# Editing a nanobody against a Bdellovibrionota exonuclease domain

The starting design is a 121-residue nanobody that sits against an exonuclease domain-containing protein from Bdellovibrionota, using all three CDR loops.

Starting design: EVQLVESGGGLVQAGGSLRLSCAASGRTAIVDAMGWFRQAPGKERTFVARIELVEGNTYYADSVKGRFTISRDNAKNTVYLQMNSLKPEDTAIYYCAAALDYRYLRNAQYWGQGTQVTVSS

Target, possibly one domain of a larger protein: MKYLSFDIEATGLAENDYLIEFGMVPFCSETGEIAHHLEKNWYVKCPSFEELKPRLDKWVIDHNKELIDKAHNEGEELNQFKILLETYLNDPEVTEYFQKTERNKIVLFGKSLNAIDLPFMNRDLGWNFMREHFHHQVLDLSSVVMSMCDMKLLPDSCQSGSGLMKHFKMGDVAHTALADAVNTADLYLKVMKSAKKS

Modelled complex:
Amino acid sequence: MKYLSFDIEATGLAENDYLIEFGMVPFCSETGEIAHHLEKNWYVKCPSFEELKPRLDKWVIDHNKELIDKAHNEGEELNQFKILLETYLNDPEVTEYFQKTERNKIVLFGKSLNAIDLPFMNRDLGWNFMREHFHHQVLDLSSVVMSMCDMKLLPDSCQSGSGLMKHFKMGDVAHTALADAVNTADLYLKVMKSAKKS
Amino acid sequence: EVQLVESGGGLVQAGGSLRLSCAASGRTAIVDAMGWFRQAPGKERTFVARIELVEGNTYYADSVKGRFTISRDNAKNTVYLQMNSLKPEDTAIYYCAAALDYRYLRNAQYWGQGTQVTVSS
């Protein structure tokens, strides 16, 4: 099956936090190929680091200042980001890849989407945008891994994001939403390959 | 769900020590990081310490660095906060937090009810 892997970066996970980076890449679970020629990454405008700092997590302050500065200075206004994303989703090369129609919508793929990514997507793009372009079902790697752990096909330590990365020796967490979207797709392909061999 | 229960709070003299415990139960394997926040009367809740449960990396607020140590016992699903050289300004309710993403502990999905620490001068 063909999926759109995506990841976001944000200032935090509160309702009033900002989406600041969006990265995506199509991939095919059947062939194991990641369509790098169709990948995209955008920064989304947020308030300045100094304005945000009192509400930021210590980790975000220590590690994501450059990302926040880039989003603030160079990020797309939210309405422009929405236009750019819609243009991509309607691009003939993308629609041909997914065979996208009104009855065959793009399946989103990611990790912990209900807790992290989808709240921002629904808030910032809106319900009608999401239903127009995306299938109502998502593939969530966290849910797949949970099922694999229940079947004893993976150790329970894989249920955390960091534990799963460690088990498959994926190296350090990337610093961009696109790199994380690519890594999550690759991780899913490894999990599927592991399950087929058992 | 993940449930967090703090213990070990109490009254202690300045210069003294105290050890807080946070026992996690339920679906604890999904938790990526745990840590401590504190809230003094009339103040906002502030970060104290965190630990990443897979890699073991620890982080501290500047106000407690060198005095407080966060540690874990994975067999008991418990995180500890050893507080040494306590000062009156450490007086607060201490909250345990557990996050699904170690980057966003301030927005953790799971919180304990808190334990009072009072440091007398």
């Amino acid at each position: 099956m063909k999926y759109l892997s995506f990841d976001i970066e944000a200032t935090g996970l509160a309702e009033n936090d900002y989406l600041i980076e969006f990265g995506m890449v199509p991939f095919c679970s059947e062939t194991g190929e990641i369509a790098h020629h169709l990948e995209k990454n955008w920064y989304v405008k947020c308030p300045s680091f100094e304005e945000l700092k009192p509400r930021l997590d210590k980790w975000v302050i220590d590690h994501n200042k450059e990302l926040i500065d880039k989003a603030h200075n160079e990020g797309e206004e939210l309405n422009q980001f929405k236009i750019l994303l819609e243009t991509y989703l309607n691009d003939p090369e993308v629609t041909e890849y997914f065979q996208k129609t009104e009855r065959n919508k793009i399946v989103l793929f990611g990790k912990s989407l209900n807790a992290i990514d989808l709240p921002f997507m629904n808030r910032d793009l809106g319900w009608n945008f999401m239903r127009e372009h995306f299938h109502h079902q998502v593939l969530d790697l966290s849910s797949v891994v949970m099922s694999m752990c229940d079947m004893k096909l993976l150790p329970d330590s894989c249920q955390s994001g960091s534990g799963l990365m460690k088990h498959f020796k994926m190296g350090d967490v990337a610093h961009t939403a696109l790199a994380d979207a690519v890594n999550t797709a690759d991780l899913y392909l490894k999990v599927m390959k592991s399950a087929k061999k058992s | 769900e993940v449930q967090l229960v703090e213990s070990g709070g109490g009254l202690v003299q300045a210069g003294g020590s105290l050890r807080l415990s946070c026992a996690a139960s339920g679906r604890t394997a999904i938790v990526d990081a745990m840590g401590w926040f504190r809230q003094a009367p009339g103040k906002e809740r502030t970060f104290v310490a965190r630990i990443e449960l897979v890699e073991g990396n620890t982080y501290y607020a500047d106000s407690v660095k060198g005095r407080f140590t966060i540690s874990r016992d994975n067999a008991k699903n418990t995180v500890y906060l050893q507080m040494n050289s306590l000062k009156p300004e450490d007086t607060a309710i201490y909250y345990c937090a557990a996050a699904l993403d170690y980057r966003y502990l301030r927005n953790a999905q799971y919180w304990g009810q808190g334990t009072q620490v009072t440091v007398s001068s």

Numbering runs sequentially along each chain, not by an antibody scheme. CDR3 spans target E9–L13 and P54–V60, CDR1 lies along target Q159–S162, and CDR2 reaches both target W59 and the helix around S162.

All structures here are computer models, and all binding effects are predicted from them, not measured. Each candidate is made from, and compared with, the incumbent, the best design so far.

## 1. L105→F + R106→E + N107→R

Owing to L105→F + R106→E + N107→R, the complex is predicted to weaken sharply. In the incumbent, these CDR3 residues hydrogen-bond to target L13 and P54–D57. The candidate cannot be placed reliably, so its contacts are unknown. Glutamate may be repelled by target D57, but any of the edits could be responsible.

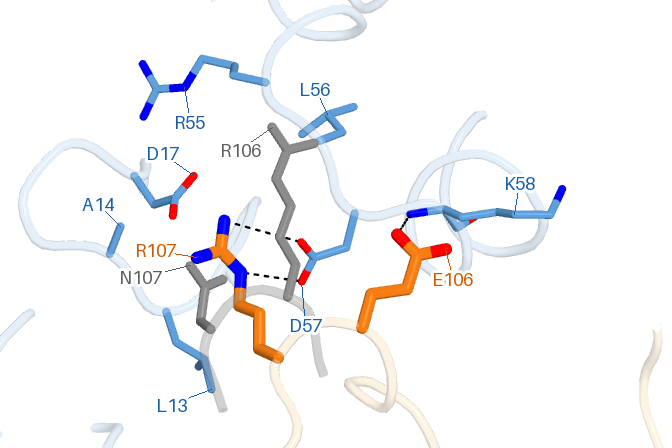
R106→E and N107→R near target L13, D17 and R55–K58, with old side chains gray, new ones orange and target residues blue. Here and below, any dashes link polar atoms that lie close in one sampled model; the discussion ignores those that don't recur across predictions.

## 2. V31→L

After V31→L, the predicted affinity is about the same. Both side chains merely graze target S160 from CDR1, so the extra carbon probably has little to engage. The incumbent stays.

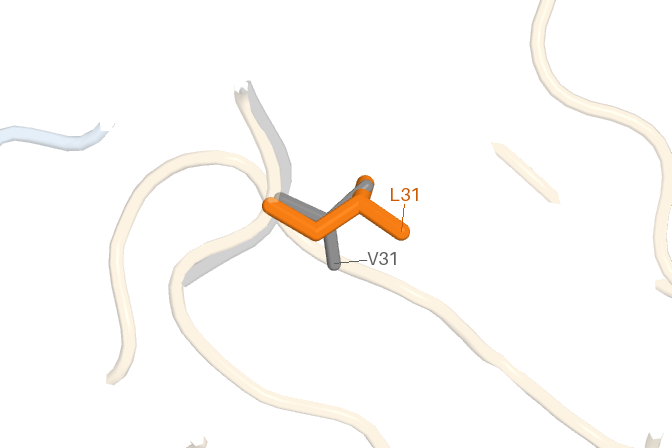
V31→L, with no target residue near enough to draw.

## 3. V31→L + R106→D + N107→S

The V31→L + R106→D + N107→S variant's engagement with the target is expected to fade. Binder D106 loses arginine's hydrogen bonds to the target's P54–L56 backbone and puts a negative charge beside target D57. Binder S107 still touches target L13 but no longer bonds to its backbone. Since V31→L alone changes little, the CDR3 edits are the likely cause.

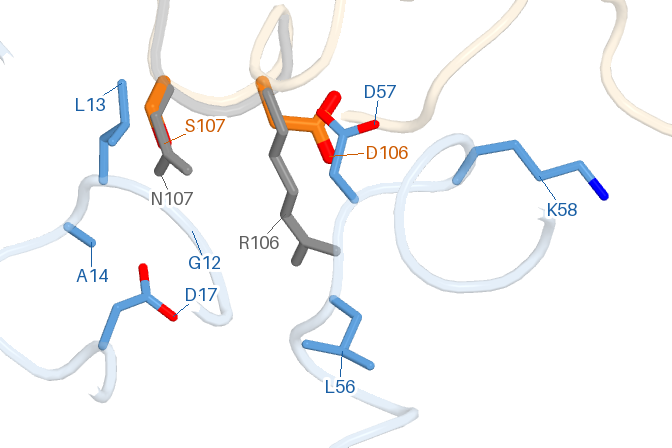
R106→D and N107→S beside target G12–A14 and L56–K58.

## 4. Q109→Y

Owing to Q109→Y, the modelled complex weakens. This CDR3 glutamine only brushes target L13, whereas tyrosine rests against target A115. The new contact does not explain the decline, and the starting design remains the incumbent.

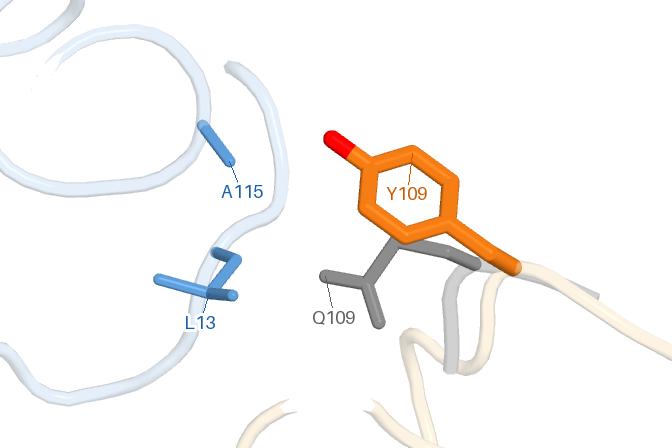
Q109→Y with target L13 and A115.

## 5. I30→V + Y59→I + R103→K

After I30→V + Y59→I + R103→K, the predicted affinity is much higher, and all three edits carry forward. Binder V30 settles against target Q159, which isoleucine scarcely reaches. In CDR2, I59 keeps contact with target W59 and exchanges target H63 for K58. Binder K103, like arginine, forms a salt bridge with target E9 and lies against target W59. Smaller side chains may fit more comfortably, though this candidate cannot apportion the credit.

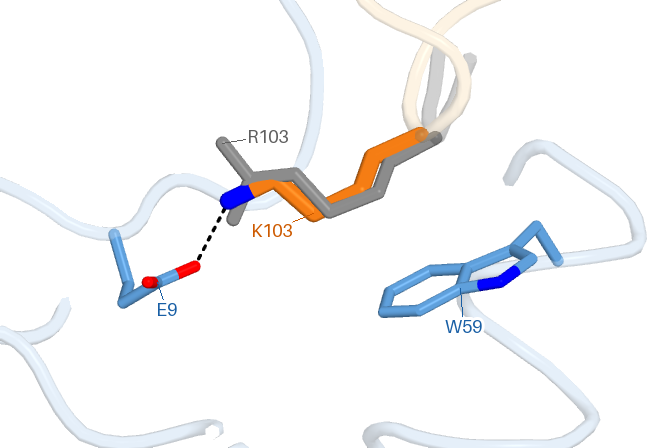
R103→K with target E9 and W59.

## 6. Y102→W

The Y102→W variant's engagement is predicted to fade markedly. Either CDR3 ring leans on target W59, so the contacts offer no clear explanation. The larger indole may be hard to accommodate.

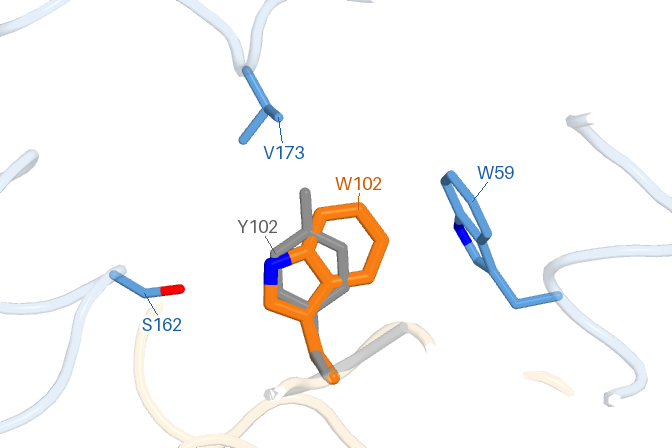
Y102→W among target W59, S162 and V173.

## 7. E55→R + D101→N + K103→L

Owing to E55→R + D101→N + K103→L, the complex is expected to weaken greatly. In the incumbent, binder E55 skims target K166, binder D101 touches target I116, and binder K103 pairs with target E9. No dependable pose emerges for the candidate. Leucine cannot form a salt bridge, a plausible cost that is not separated from the other charge changes.

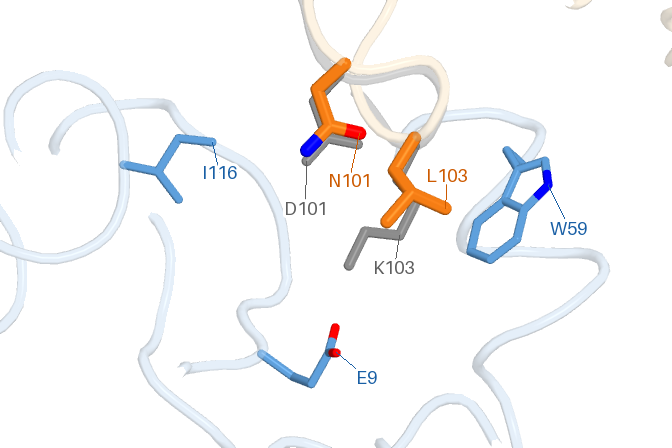
K103→L and D101→N with target E9, W59 and I116.

## 8. D32→E

After D32→E, the computed affinity is higher, making this the new incumbent. The CDR1 carboxylate keeps its hydrogen bonds to the side chain and backbone of target S162 and now also bonds to the backbone of target G161. Glutamate's longer reach appears to outweigh the loss of packing between binder A29 and target D156, and between binder V30 and target Q159.

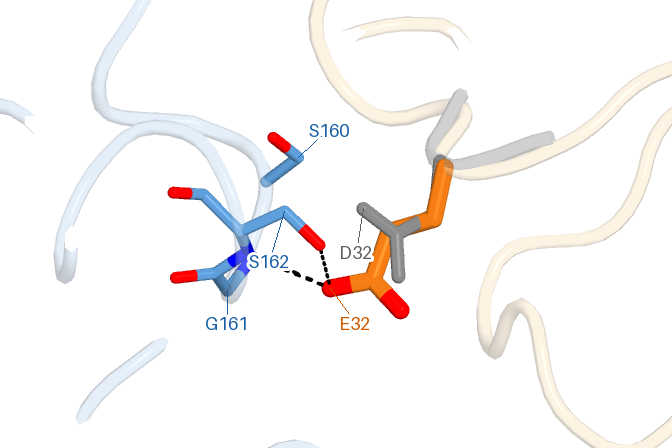
D32→E beside target S160, G161 and S162.

## 9. E32→K + Y104→M + L105→Y

The E32→K + Y104→M + L105→Y variant's predicted engagement fades steeply. Its placement is uncertain, leaving only the old contacts as a guide. Lysine cannot accept hydrogen bonds as glutamate does at target G161 and S162. Methionine removes the ring lying against target G12, L13 and V60, and tyrosine adds bulk where the binder backbone meets target D57. Each could contribute.

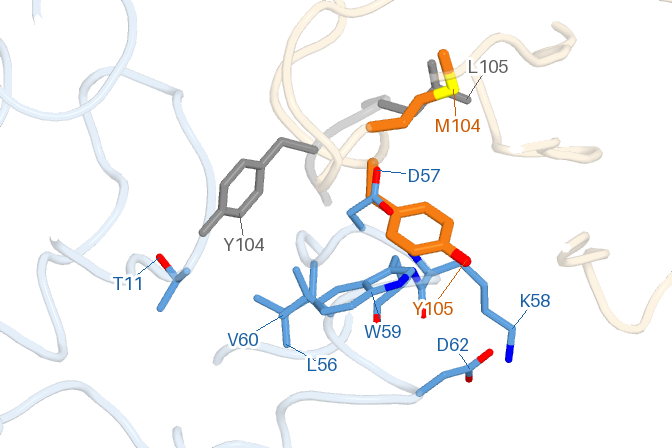
Y104→M and L105→Y, laid onto the incumbent's pose, near target T11, L56–V60 and D62.

## 10. I59→Y

Owing to I59→Y, the modelled complex weakens substantially. The restored tyrosine touches target W59 and H63 and gives up target K58, while binder R50 regains a salt bridge with target D57. This reversal isolates one edit from candidate 5 and shows that isoleucine matters in the incumbent, perhaps because its compact, branched shape suits the surface formed by target K58 and W59.

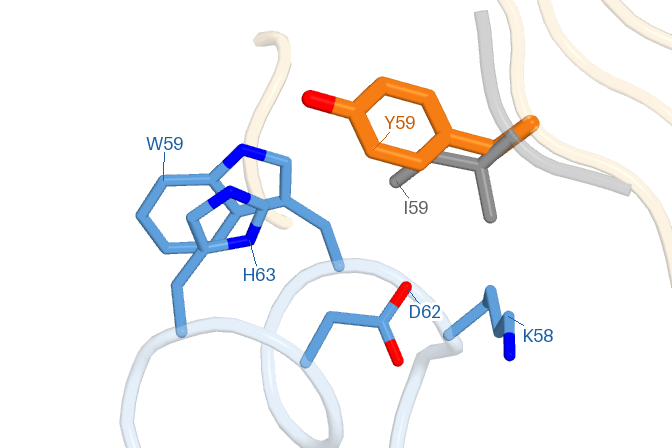
Binder I59→Y with target K58, W59, D62 and H63.

## 11. A33→V

After A33→V, the affinity is predicted to be higher, and the edit joins the incumbent. Neither residue makes lasting contact with the target. Elsewhere, binder E32 gains packing against target S160, binder Y104 gains packing against target A10, and binder R50 pairs with target D57. Valine may act indirectly by supporting the surrounding loops.

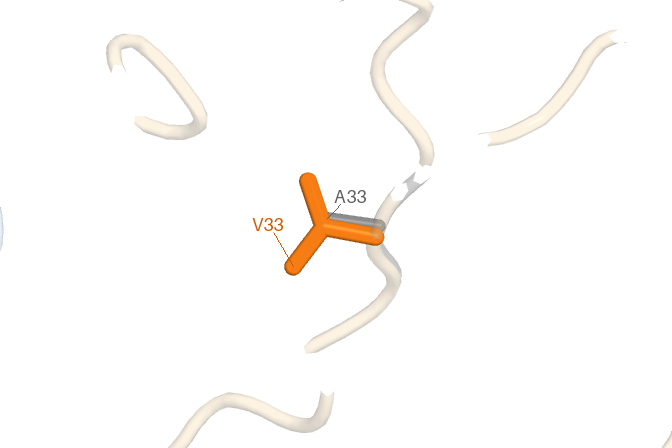
A33→V, with no target residue within drawing range.

## 12. L105→H

The L105→H variant's engagement is expected to fade severely. The nanobody shifts, and this position's backbone hydrogen bond moves from target D57 to W59. Binder V33, F37 and A97 now meet that tryptophan, while binder I59 loses its packing and R50 its salt bridge. Although leucine's contact runs through its backbone, its side chain may help position CDR3.

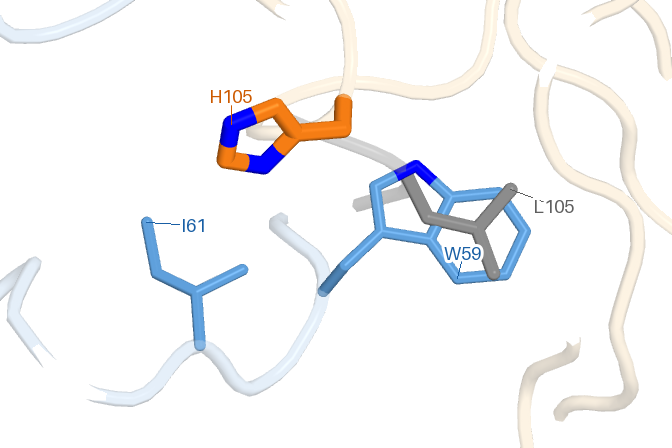
L105→H near target W59 and I61, with the incumbent laid onto the new pose.

## 13. Y102→S

With Y102→S, the complex is predicted to hold about as well as before, and the incumbent is retained. Serine hardly reaches target W59, on which tyrosine rests. Binder R27 gains contact with target M146, while the R50 salt bridge and some packing at target S160 and K166 disappear. Read alongside candidate 6, this suggests that the position tolerates shrinking better than growing.

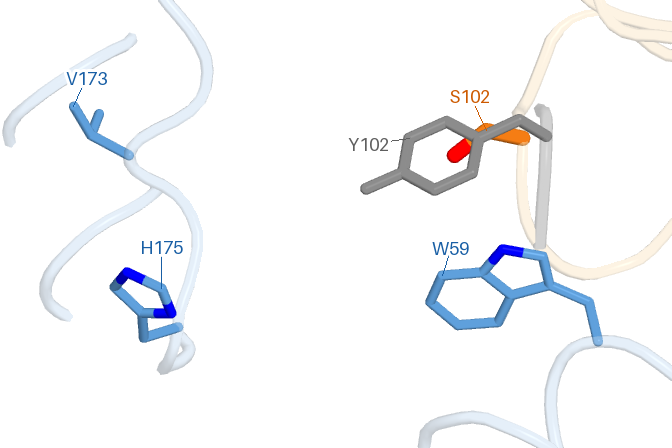
Y102→S with target W59, V173 and H175.

## 14. E32→D + R50→D + I59→Q

After E32→D + R50→D + I59→Q, the computed affinity is far lower. Binder D32 bonds to target S160 and S162 but misses G161. Binder D50 loses arginine's hold on target D57 and W59. Binder Q59 keeps isoleucine's partners and adds a hydrogen bond to the target W59 backbone. Undoing candidate 8 probably hurts, but the individual costs are unresolved.

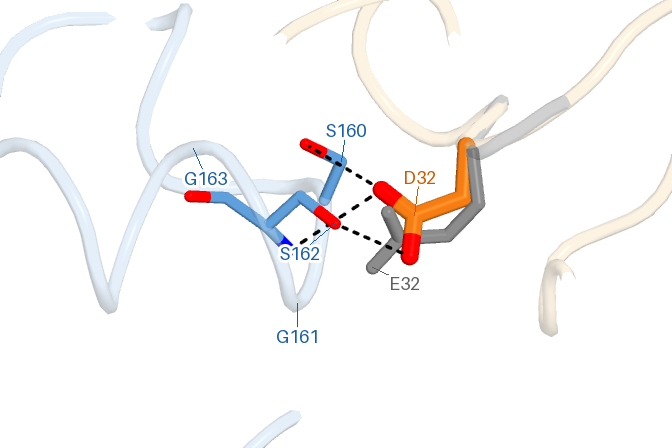
E32→D beside target S160–G163.

## 15. Y104→V

The Y104→V variant's modelled engagement fades greatly. Valine still touches target G12 and L13, but loses target V60 and A10, including the hydrogen bond to the A10 backbone. Binder R50 also loses its salt bridge. Tyrosine probably suits this site because its ring spans the gap and carries a hydroxyl at the tip.

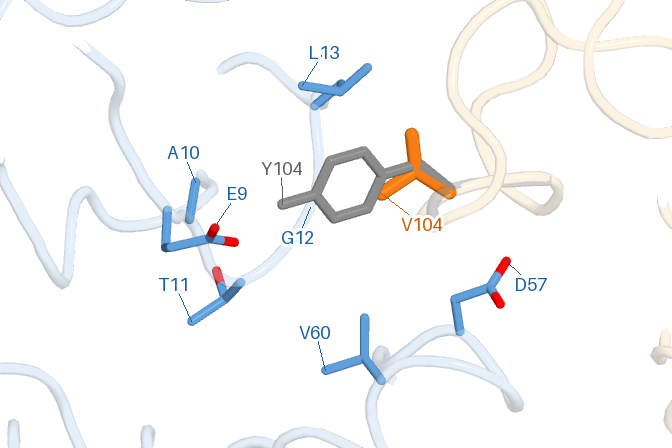
Y104→V among target E9–L13, D57 and V60.

## What the target wants from a binder

Candidate 11 is the best design overall. It carries I30→V + D32→E + A33→V + Y59→I + R103→K and is predicted to bind far better than the start, with a confidently modelled interface.

Final design: EVQLVESGGGLVQAGGSLRLSCAASGRTAVVEVMGWFRQAPGKERTFVARIELVEGNTIYADSVKGRFTISRDNAKNTVYLQMNSLKPEDTAIYYCAAALDYKYLRNAQYWGQGTQVTVSS

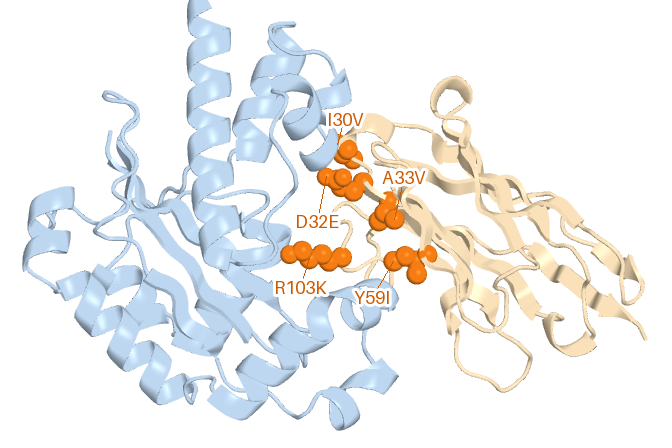
The final complex, with the target pale blue, the binder pale orange and side chains that differ from the start as orange spheres.

The predictions favor a CDR3 that links the target's E9–L13 stretch to the region around its W59. Tyrosine at binder position 104 supplies reach and a hydrogen bond, and leucine is preferred to histidine at 105. The best design also has a positive residue at 103 facing target E9, and R106 and N107 bonding to the target backbone, although these positions are tested only in combined edits.

In the other loops, the predictions favor glutamate at binder position 32 to reach target G161 and S162, valine beside it at 33, and compact, hydrophobic isoleucine at 59 against target K58 and W59. Binder R50 pairs with target D57, but that salt bridge alone does not track the outcomes.

The models argue against tryptophan at binder position 102, tyrosine at 59 or 109 and, less certainly, acidic residues at 50 or 106 near target D57. Leucine at binder position 31 and serine at 102 are tolerated without predicted gain.